# Side chains at the interface of a minibinder and a bacterial HD domain protein

A phenylalanine stands out from one helix of the target, a bacterial HD domain-containing protein, and hydrophobic side chains of a 93-residue minibinder gather around its ring. Every structure and outcome here is a computed prediction, with no measurement behind it.

Target sequence: MGSNIQQKELVLATESFIRQHFAADSSGHDWWHIHRVRNMAVHLGKKEGGDLFLIEMAALLHDLDDWKLGNGENTSKTKSWLKQISIDKKDADKIEQIIEQVSFKGAGVETKADSLEAQIVQDADRLDAIGAIGIARTFAYGGNKGRLLHHPDIEPQLHNSFEEYKKTTAPTINHFYEKLLLLKDRMNTKAAQEIAEERHRFMEDFLAQFFLEWDCKK

Starting binder: MNVDSFTEEELYEMFKKYTKKAEKEFQEFLKEEGLTPANIWEFSGDKSDPYMDAEDVFLFFLLKVVGEDFPGLNLKQVSRLVSLVFKAGRKRN

Folding the sequences together gives this model.
């Protein structure tokens, strides 16, 4: 346990560490993504009743180990940081468990025992992919990869293999049908689902307007 | 075909069926490629690829297996059906 002041100090230290860690990172997981996810997770936690300290810490740390752990054991950057700041072991164990539960591992992996805090952090992360910012992030990535915005002769299509799918340089607009329009129904919490419905409607309105402009009807 | 005409019970049966089929294909893909959910991005070599986190790859297989059973539907219609299927599955869980 720690006092409310001690918890705030641990959050601020973790924020500073994460900002520094991702400052030189060119991946899709920059500090500003983590900032938005942390803010949304705390917002959802206030509505759903989770432990705000655990939520905020887990949200700040959730992308720290996402690709370097492989099948490797136990020298995670998250574990090392939590040890370095001398956080109470009970809290450290809970934070690590939350982060582990946020990661998708397969549909057959049972998630019924996921904590409310893990559900909230997962929801916050999914919400960052949709809505106005989600649209902007998607087209920014597509542009970086040289994808067209849209090609009227390239319909969104089903592929027979994942290898074929990855070789395709489909226009960025098709990504809406491959992922973005599916996310509102993957939310765990009621608070997140309500926000996701609003962001989903915004994306539907965006698509409708996009095609009207493409066809000179607006 | 109007994908919005399926009953909630039909959609829930589809949820059970297609998540199981997609999970099988997802796990076979990981095994064939020597990947795990944690390092799945290595398939494309681009950590920032929005199509390469483990859930995105699972969603590809889900769309594929549903589309195979509904060959008259385009991706937009399959995507809508999958959305309805997920909604039905979450209500029961």
């Amino acid at each position: 346990m720690g006092s409310n002041i001690q918890q705030k100090e641990l959050v601020l230290a973790t924020e500073s560490f994460i900002r520094q860690h991702f400052a030189a990172d060119s991946s899709g997981h920059d500090w500003w993504h983590i900032h938005r996810v942390r803010n949304m997770a705390v917002h959802l936690g206030k509505k759903e009743g989770g432990d705000l300290f655990l939520i905020e810490m887990a949200a700040l740390l959730h992308d720290l180990d996402d690709w370097k752990l492989g099948n490797g054991e136990n020298t995670s950057k998250t574990k090392s940081w939590l040890k370095q700041i001398s956080i109470d072991k009970k809290d450290a164990d809970k934070i690590e468990q939350i982060i582990e539960q946020v990661s998708f591992k397969g549909a057959g992996v049972e998630t019924k025992a996921d904590s409310l805090e893990a559900q909230i952090v997962q929801d916050a992360d999914r919400l960052d992919a949709i809505g106005a910012i989600g649209i902007a992030r998607t087209f920014a990535y597509g542009g970086n990869k040289g994808r067209l915005l849209h090609h009227p002769d390239i319909e969104p299509q089903l592929h027979n293999s994942f290898e074929e799918y990855k070789k395709t340089t489909a226009p960025t607009i098709n990504h809406f049908y491959e992922k973005l329009l599916l996310l509102k129904d993957r939310m765990n919490t009621k608070a997140a689902q309500e926000i996701a419905e609003e962001r989903h409607r915004f994306m539907e309105d965006f698509l409708a307007q996009f095609f009207l402009e493409w066809d000179c009807k607006k | 075909m109007n994908v919005d005409s399926f009953t909630e019970e039909e959609l829930y049966e589809m949820f059970k069926k297609y998540t199981k089929k997609a999970e099988k294909e997802f796990q076979e893909f990981l095994k064939e490629e020597g990947l795990t959910p944690a390092n799945i991005w290595e398939f494309s070599g681009d950590k920032s690829d929005p199509y390469m986190d483990a859930e995105d790859v699972f969603l590809f297989f889900l769309l594929k297996v549903v589309g195979e059973d509904f060959p008259g539907l385009n991706l937009k219609q399959v995507s809508r059906l999958v959305s309805l299927v997920f909604k039905a599955g979450r209500k029961r869980n």

Each round makes one mutation in the parent sequence, the best binder so far, and only a variant that ranks better replaces it.

## The central loop and helix 1

Problem 1. How does p.Tyr51Trp, in the binder's central loop between helices 2 and 3, affect the ranking?

Solution. It ranks about the same, so Tyr51 stays. Tyrosine rests against target His175; tryptophan keeps that contact, adds a hydrogen bond to it and reaches target Thr138, without evident benefit.

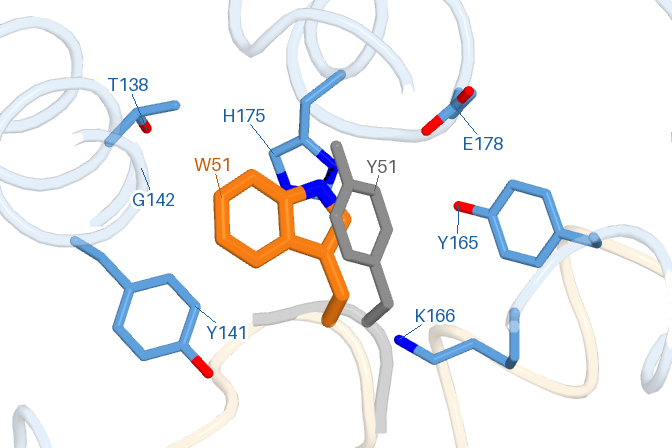
Binder p.Tyr51Trp near target Thr138 and His175, with the old side chain gray, the new one orange and target residues blue. Only one of the repeated predictions is pictured each time, with dashes for its possible hydrogen bonds; the text follows the consensus of the predictions, so the two can differ.

Problem 2. What follows from p.Phe29Leu in helix 1?

Solution. The variant ranks better and becomes the parent sequence. Both side chains touch target Phe162, while binder Pro37 gains contact with target Phe104, and binder Ala38 and Asn39 with target Trp67. The smaller leucine may let that loop settle closer.

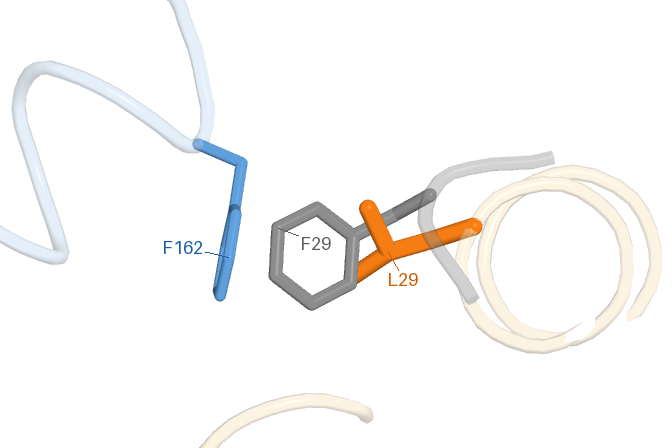
Binder p.Phe29Leu beside target Phe162.

## Helices 2 and 3

Problem 3. Where does p.Glu55His, in helix 3, rank?

Solution. It ranks far worse. Glutamate forms salt bridges with target Arg126 and Arg186, whereas histidine hydrogen-bonds to Arg126 and loses Arg186. A mostly neutral ring probably cannot replace a negative charge between these arginines.

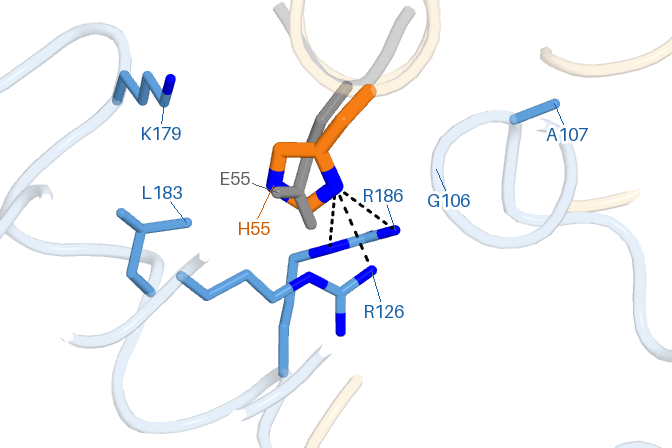
Binder p.Glu55His with target Arg126 and Arg186.

Problem 4. How does p.Phe43Leu fare in helix 2?

Solution. This mutation ranks better and is carried forward. Leucine stays against target Phe162 but gives up target Lys166, and binder Ala38 now meets target Ser103 and Phe104. Less bulk may improve the neighboring fit.

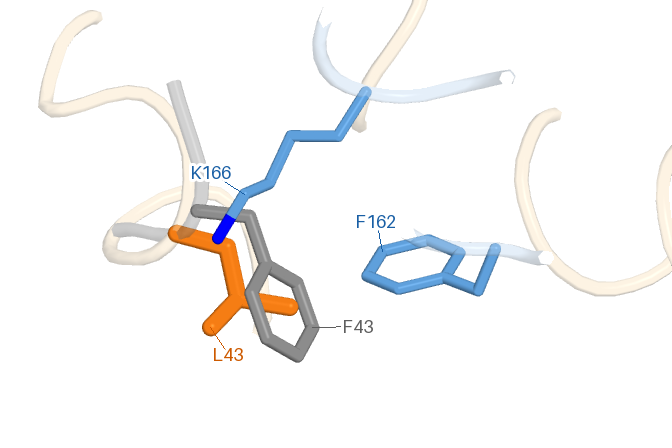
Binder p.Phe43Leu near target Phe162 and Lys166.

## Helix 4

Problem 5. What does p.Leu75Tyr do in helix 4?

Solution. The design ranks worse. Tyrosine retains leucine's packing with target Pro156, Gln157, Tyr177 and Glu178 and adds Leu158, but the backbone hydrogen bond to Pro156 disappears. The larger ring may displace the binder's main chain.

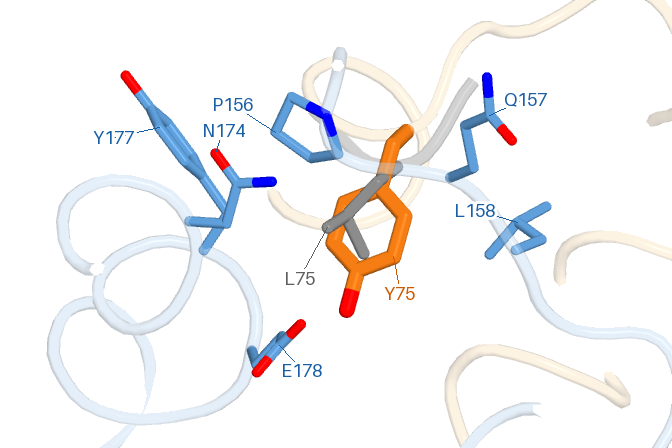
Binder p.Leu75Tyr among target Pro156, Leu158 and Tyr177.

Problem 6. Farther along that helix, what comes of p.Phe86Leu?

Solution. It ranks better, and Leu86 joins the parent sequence. Either residue lies against target Arg186, and binder Glu55 gains contact with target Leu183. Binder Glu33 also nears the like-charged target Glu163, so the contacts offer no clear explanation.

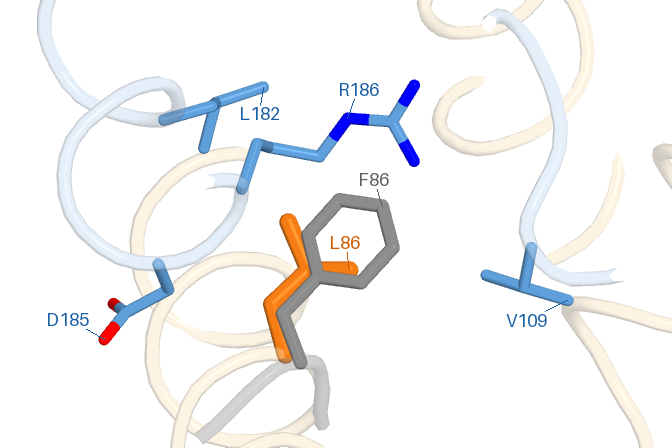
Binder p.Phe86Leu beside target Asp185 and Arg186.

## The loops flanking helix 2

Problem 7. How does the central loop take p.Lys47Tyr?

Solution. The variant ranks worse. Lysine hydrogen-bonds to the backbone of target Asp63 and Asp65 and touches Asp66; tyrosine lies against target His29 instead. Binder Thr36 and Ala38 also lose contacts, suggesting that accommodating the ring disturbs the other loop.

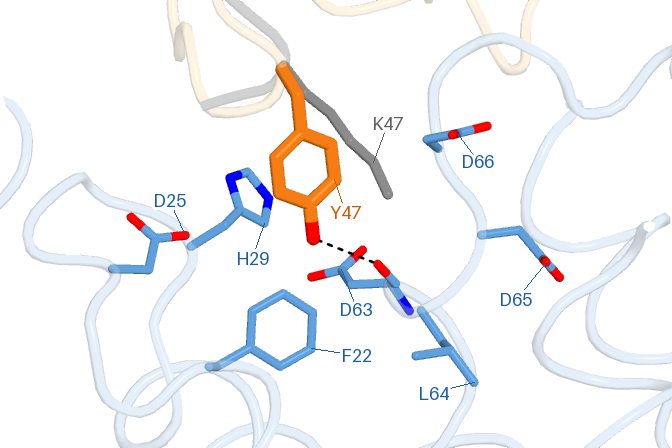
Binder p.Lys47Tyr with target His29, Asp63, Asp65 and Asp66.

Problem 8. What happens with p.Ala38Thr, in the loop before helix 2?

Solution. It ranks worse. Threonine keeps alanine's contacts with target Trp67 and Ser103 but loses Phe104 and the backbone hydrogen bond to Ser103. Binder Asn39 and Trp41 lose hydrogen bonds too, perhaps because branching so near the main chain distorts the loop.

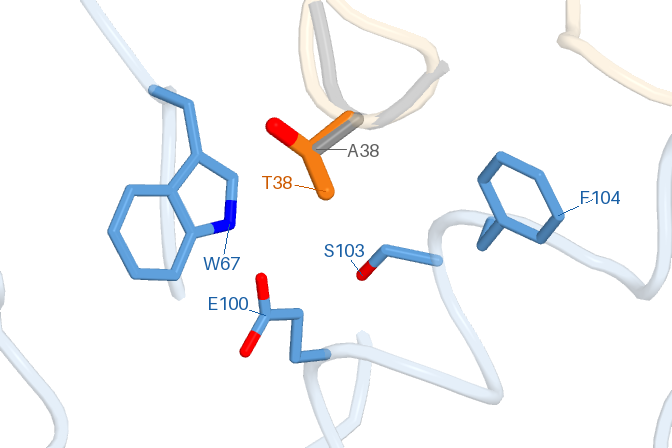
Binder p.Ala38Thr near target Trp67, Ser103 and Phe104.

## Helices 3 and 4

Problem 9. How does p.Leu75Trp, in helix 4, compare with the parent sequence?

Solution. Tryptophan ranks worse. It holds target Pro156 and reaches Leu158, but abandons leucine's contacts with Gln157, Tyr177 and Glu178. Together with round 5, this suggests a site poorly shaped for large aromatic rings.

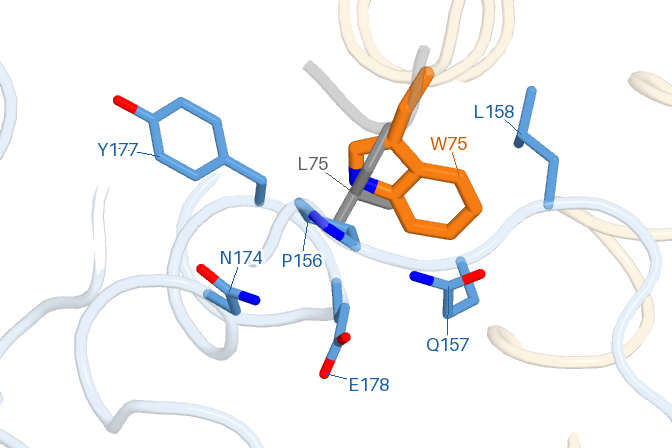
Binder p.Leu75Trp among target Pro156, Leu158 and Tyr177.

Problem 10. What is the effect of p.Leu59Arg in helix 3?

Solution. The design ranks far worse. Leucine nestles against target Lys179 and Leu182. Arginine loses Leu182 and brings positive charge near target Lys179 and Arg186, probably adding repulsion to the loss of hydrophobic packing.

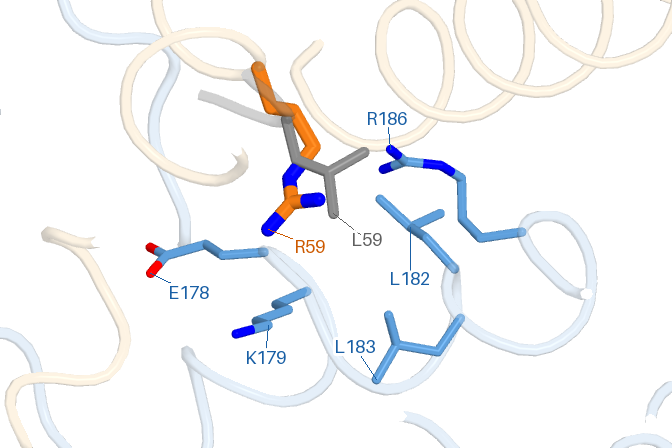
Binder p.Leu59Arg with target Lys179, Leu182 and Arg186.

Problem 11. At the same position, how does p.Leu59Asn do?

Solution. It also ranks far worse. Asparagine hydrogen-bonds to target Arg186 but loses the packing against Lys179 and Leu182. Since even an uncharged polar residue does poorly, the position appears to need a nonpolar side chain.

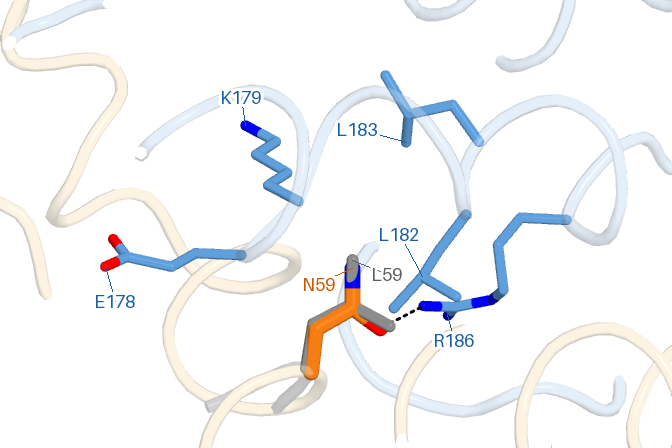
Binder p.Leu59Asn with target Lys179, Leu182 and Arg186.

Problem 12. Where does p.Phe61Arg, also in helix 3, place the design?

Solution. It ranks far worse. Phenylalanine only grazes target Phe162, and arginine finds no lasting partner, so direct contacts explain little. Binder Thr36 and Ala38 lose target contacts, hinting that the ring supports the binder's own fold.

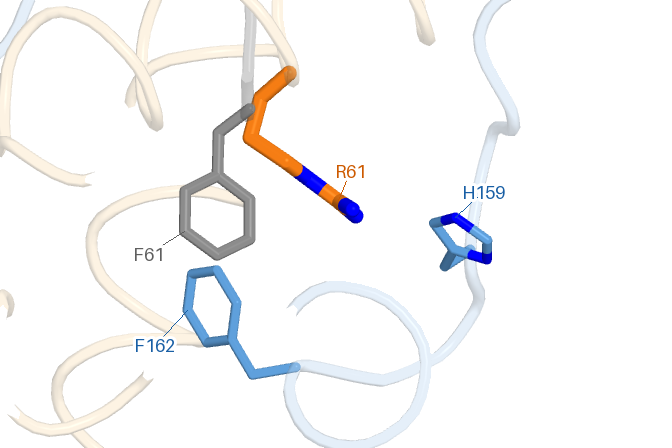
Binder p.Phe61Arg near target His159 and Phe162.

Problem 13. What results from p.Asp56Ser, near the start of helix 3?

Solution. Serine ranks better and is kept. Aspartate's salt bridge to target Lys179 becomes a hydrogen bond, and the backbone of binder Pro50 now bonds to that lysine too. With binder Asp53 also pairing with Lys179, a second acid may be unnecessary.

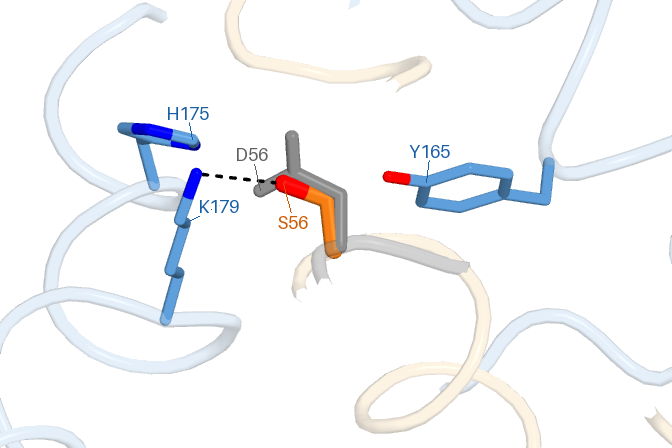
Binder p.Asp56Ser beside target Lys179.

## The loops facing target Asp66 and Trp67

Problem 14. How does p.Lys47Asn fare in the central loop?

Solution. The ranking is essentially unchanged, and Lys47 remains. Asparagine lacks lysine's hydrogen bonds to target Asp63 and Asp65 and only brushes Asp66. Those bonds seem dispensable, which points to tyrosine's bulk as the likelier trouble in round 7.

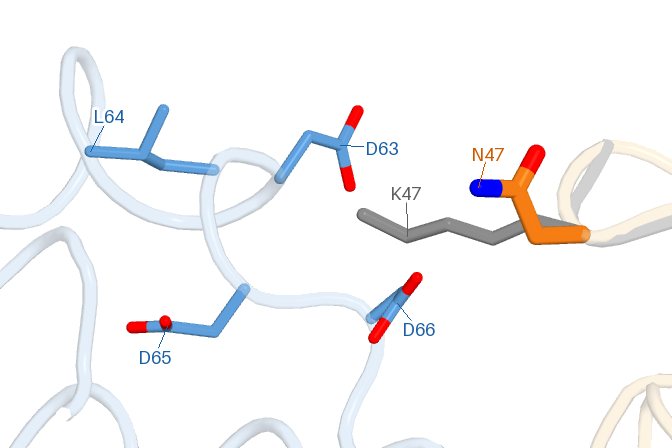
Binder p.Lys47Asn near target Asp63, Asp65 and Asp66.

Problem 15. What does p.Ala38Gln do in the loop before helix 2?

Solution. It ranks about level with the parent sequence, which keeps Ala38. Like alanine, glutamine touches target Trp67, Ser103 and Phe104. It is longer than threonine but unbranched near the backbone, so shape may matter more here than size.

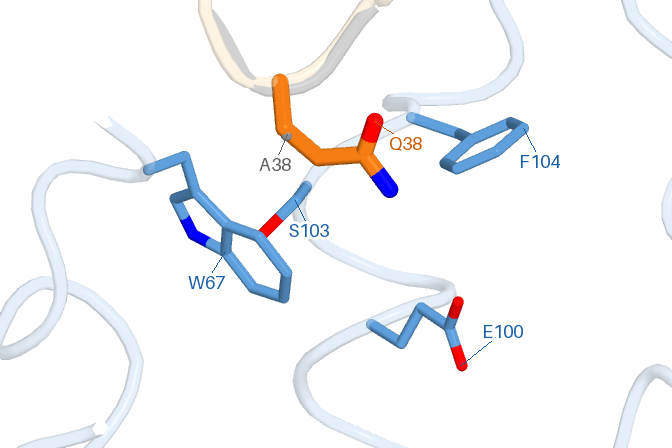
Binder p.Ala38Gln with target Trp67, Ser103 and Phe104.

## Helices 1 and 3

Problem 16. How does helix 1 respond to p.Phe26Tyr?

Solution. The design ranks about the same, so Phe26 stays. Phenylalanine's faint contact with target Ala107 becomes firmer with tyrosine, apparently too small a change to matter.

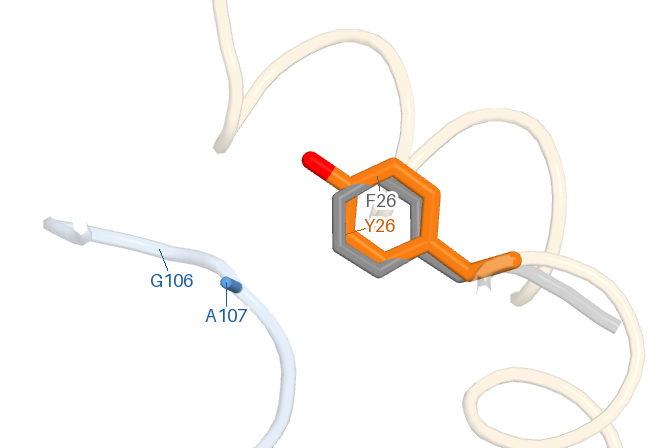
Binder p.Phe26Tyr beside target Gly106 and Ala107.

Problem 17. What comes of p.Val57Ile in helix 3?

Solution. The two variants rank much alike, and Val57 is retained. Both side chains meet target Phe162. Binder Lys47 gains contact with target His29, and binder Met52 with target Tyr165, to no evident advantage.

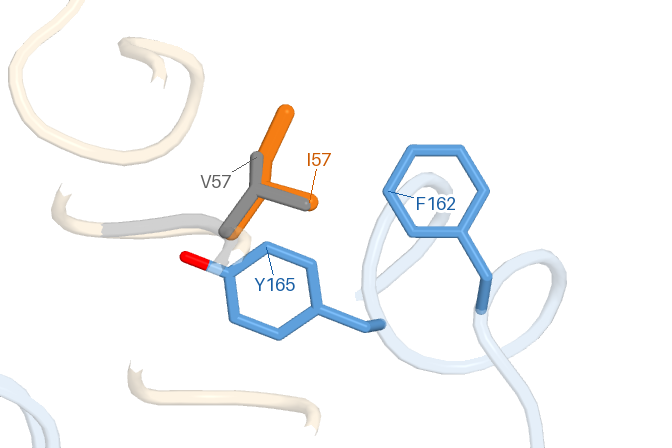
Binder p.Val57Ile near target Phe162 and Tyr165.

## The whole interface

The best design is the one from round 13. It carries p.Phe29Leu, p.Phe43Leu, p.Asp56Ser and p.Phe86Leu, and ranks far better than the start.

Final binder: MNVDSFTEEELYEMFKKYTKKAEKEFQELLKEEGLTPANIWELSGDKSDPYMDAESVFLFFLLKVVGEDFPGLNLKQVSRLVSLVLKAGRKRN

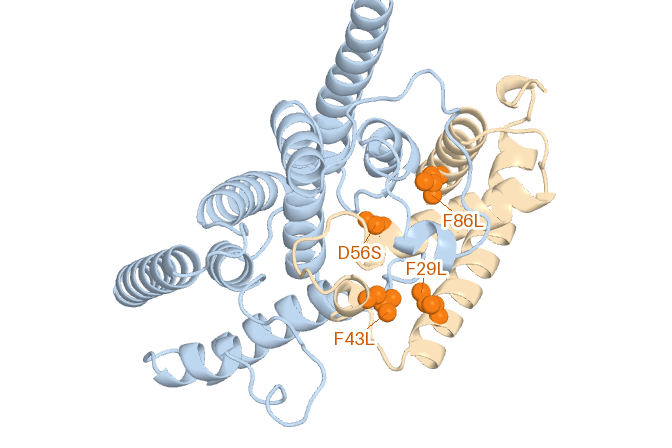
The final complex, with the target pale blue, the binder pale orange and side chains that differ from the start as orange spheres.

The predictions favor a hydrophobic rim around target Phe162, with leucine preferred to phenylalanine at binder positions 29 and 43, and phenylalanine retained at 61. At the target's basic patch, they favor glutamate at binder position 55 for Arg126 and Arg186, leucine at 59 against Lys179 and Leu182, and a small hydrogen-bonding serine at 56. On binder helix 4, leucine suits both position 75, by target Pro156 and Tyr177, and position 86, by target Arg186.

For predicted binding, the binder substitutions to avoid are loss of the acid at 55, polar or charged residues at 59, arginine at 61, large rings at 47 or 75, and threonine's branching at 38.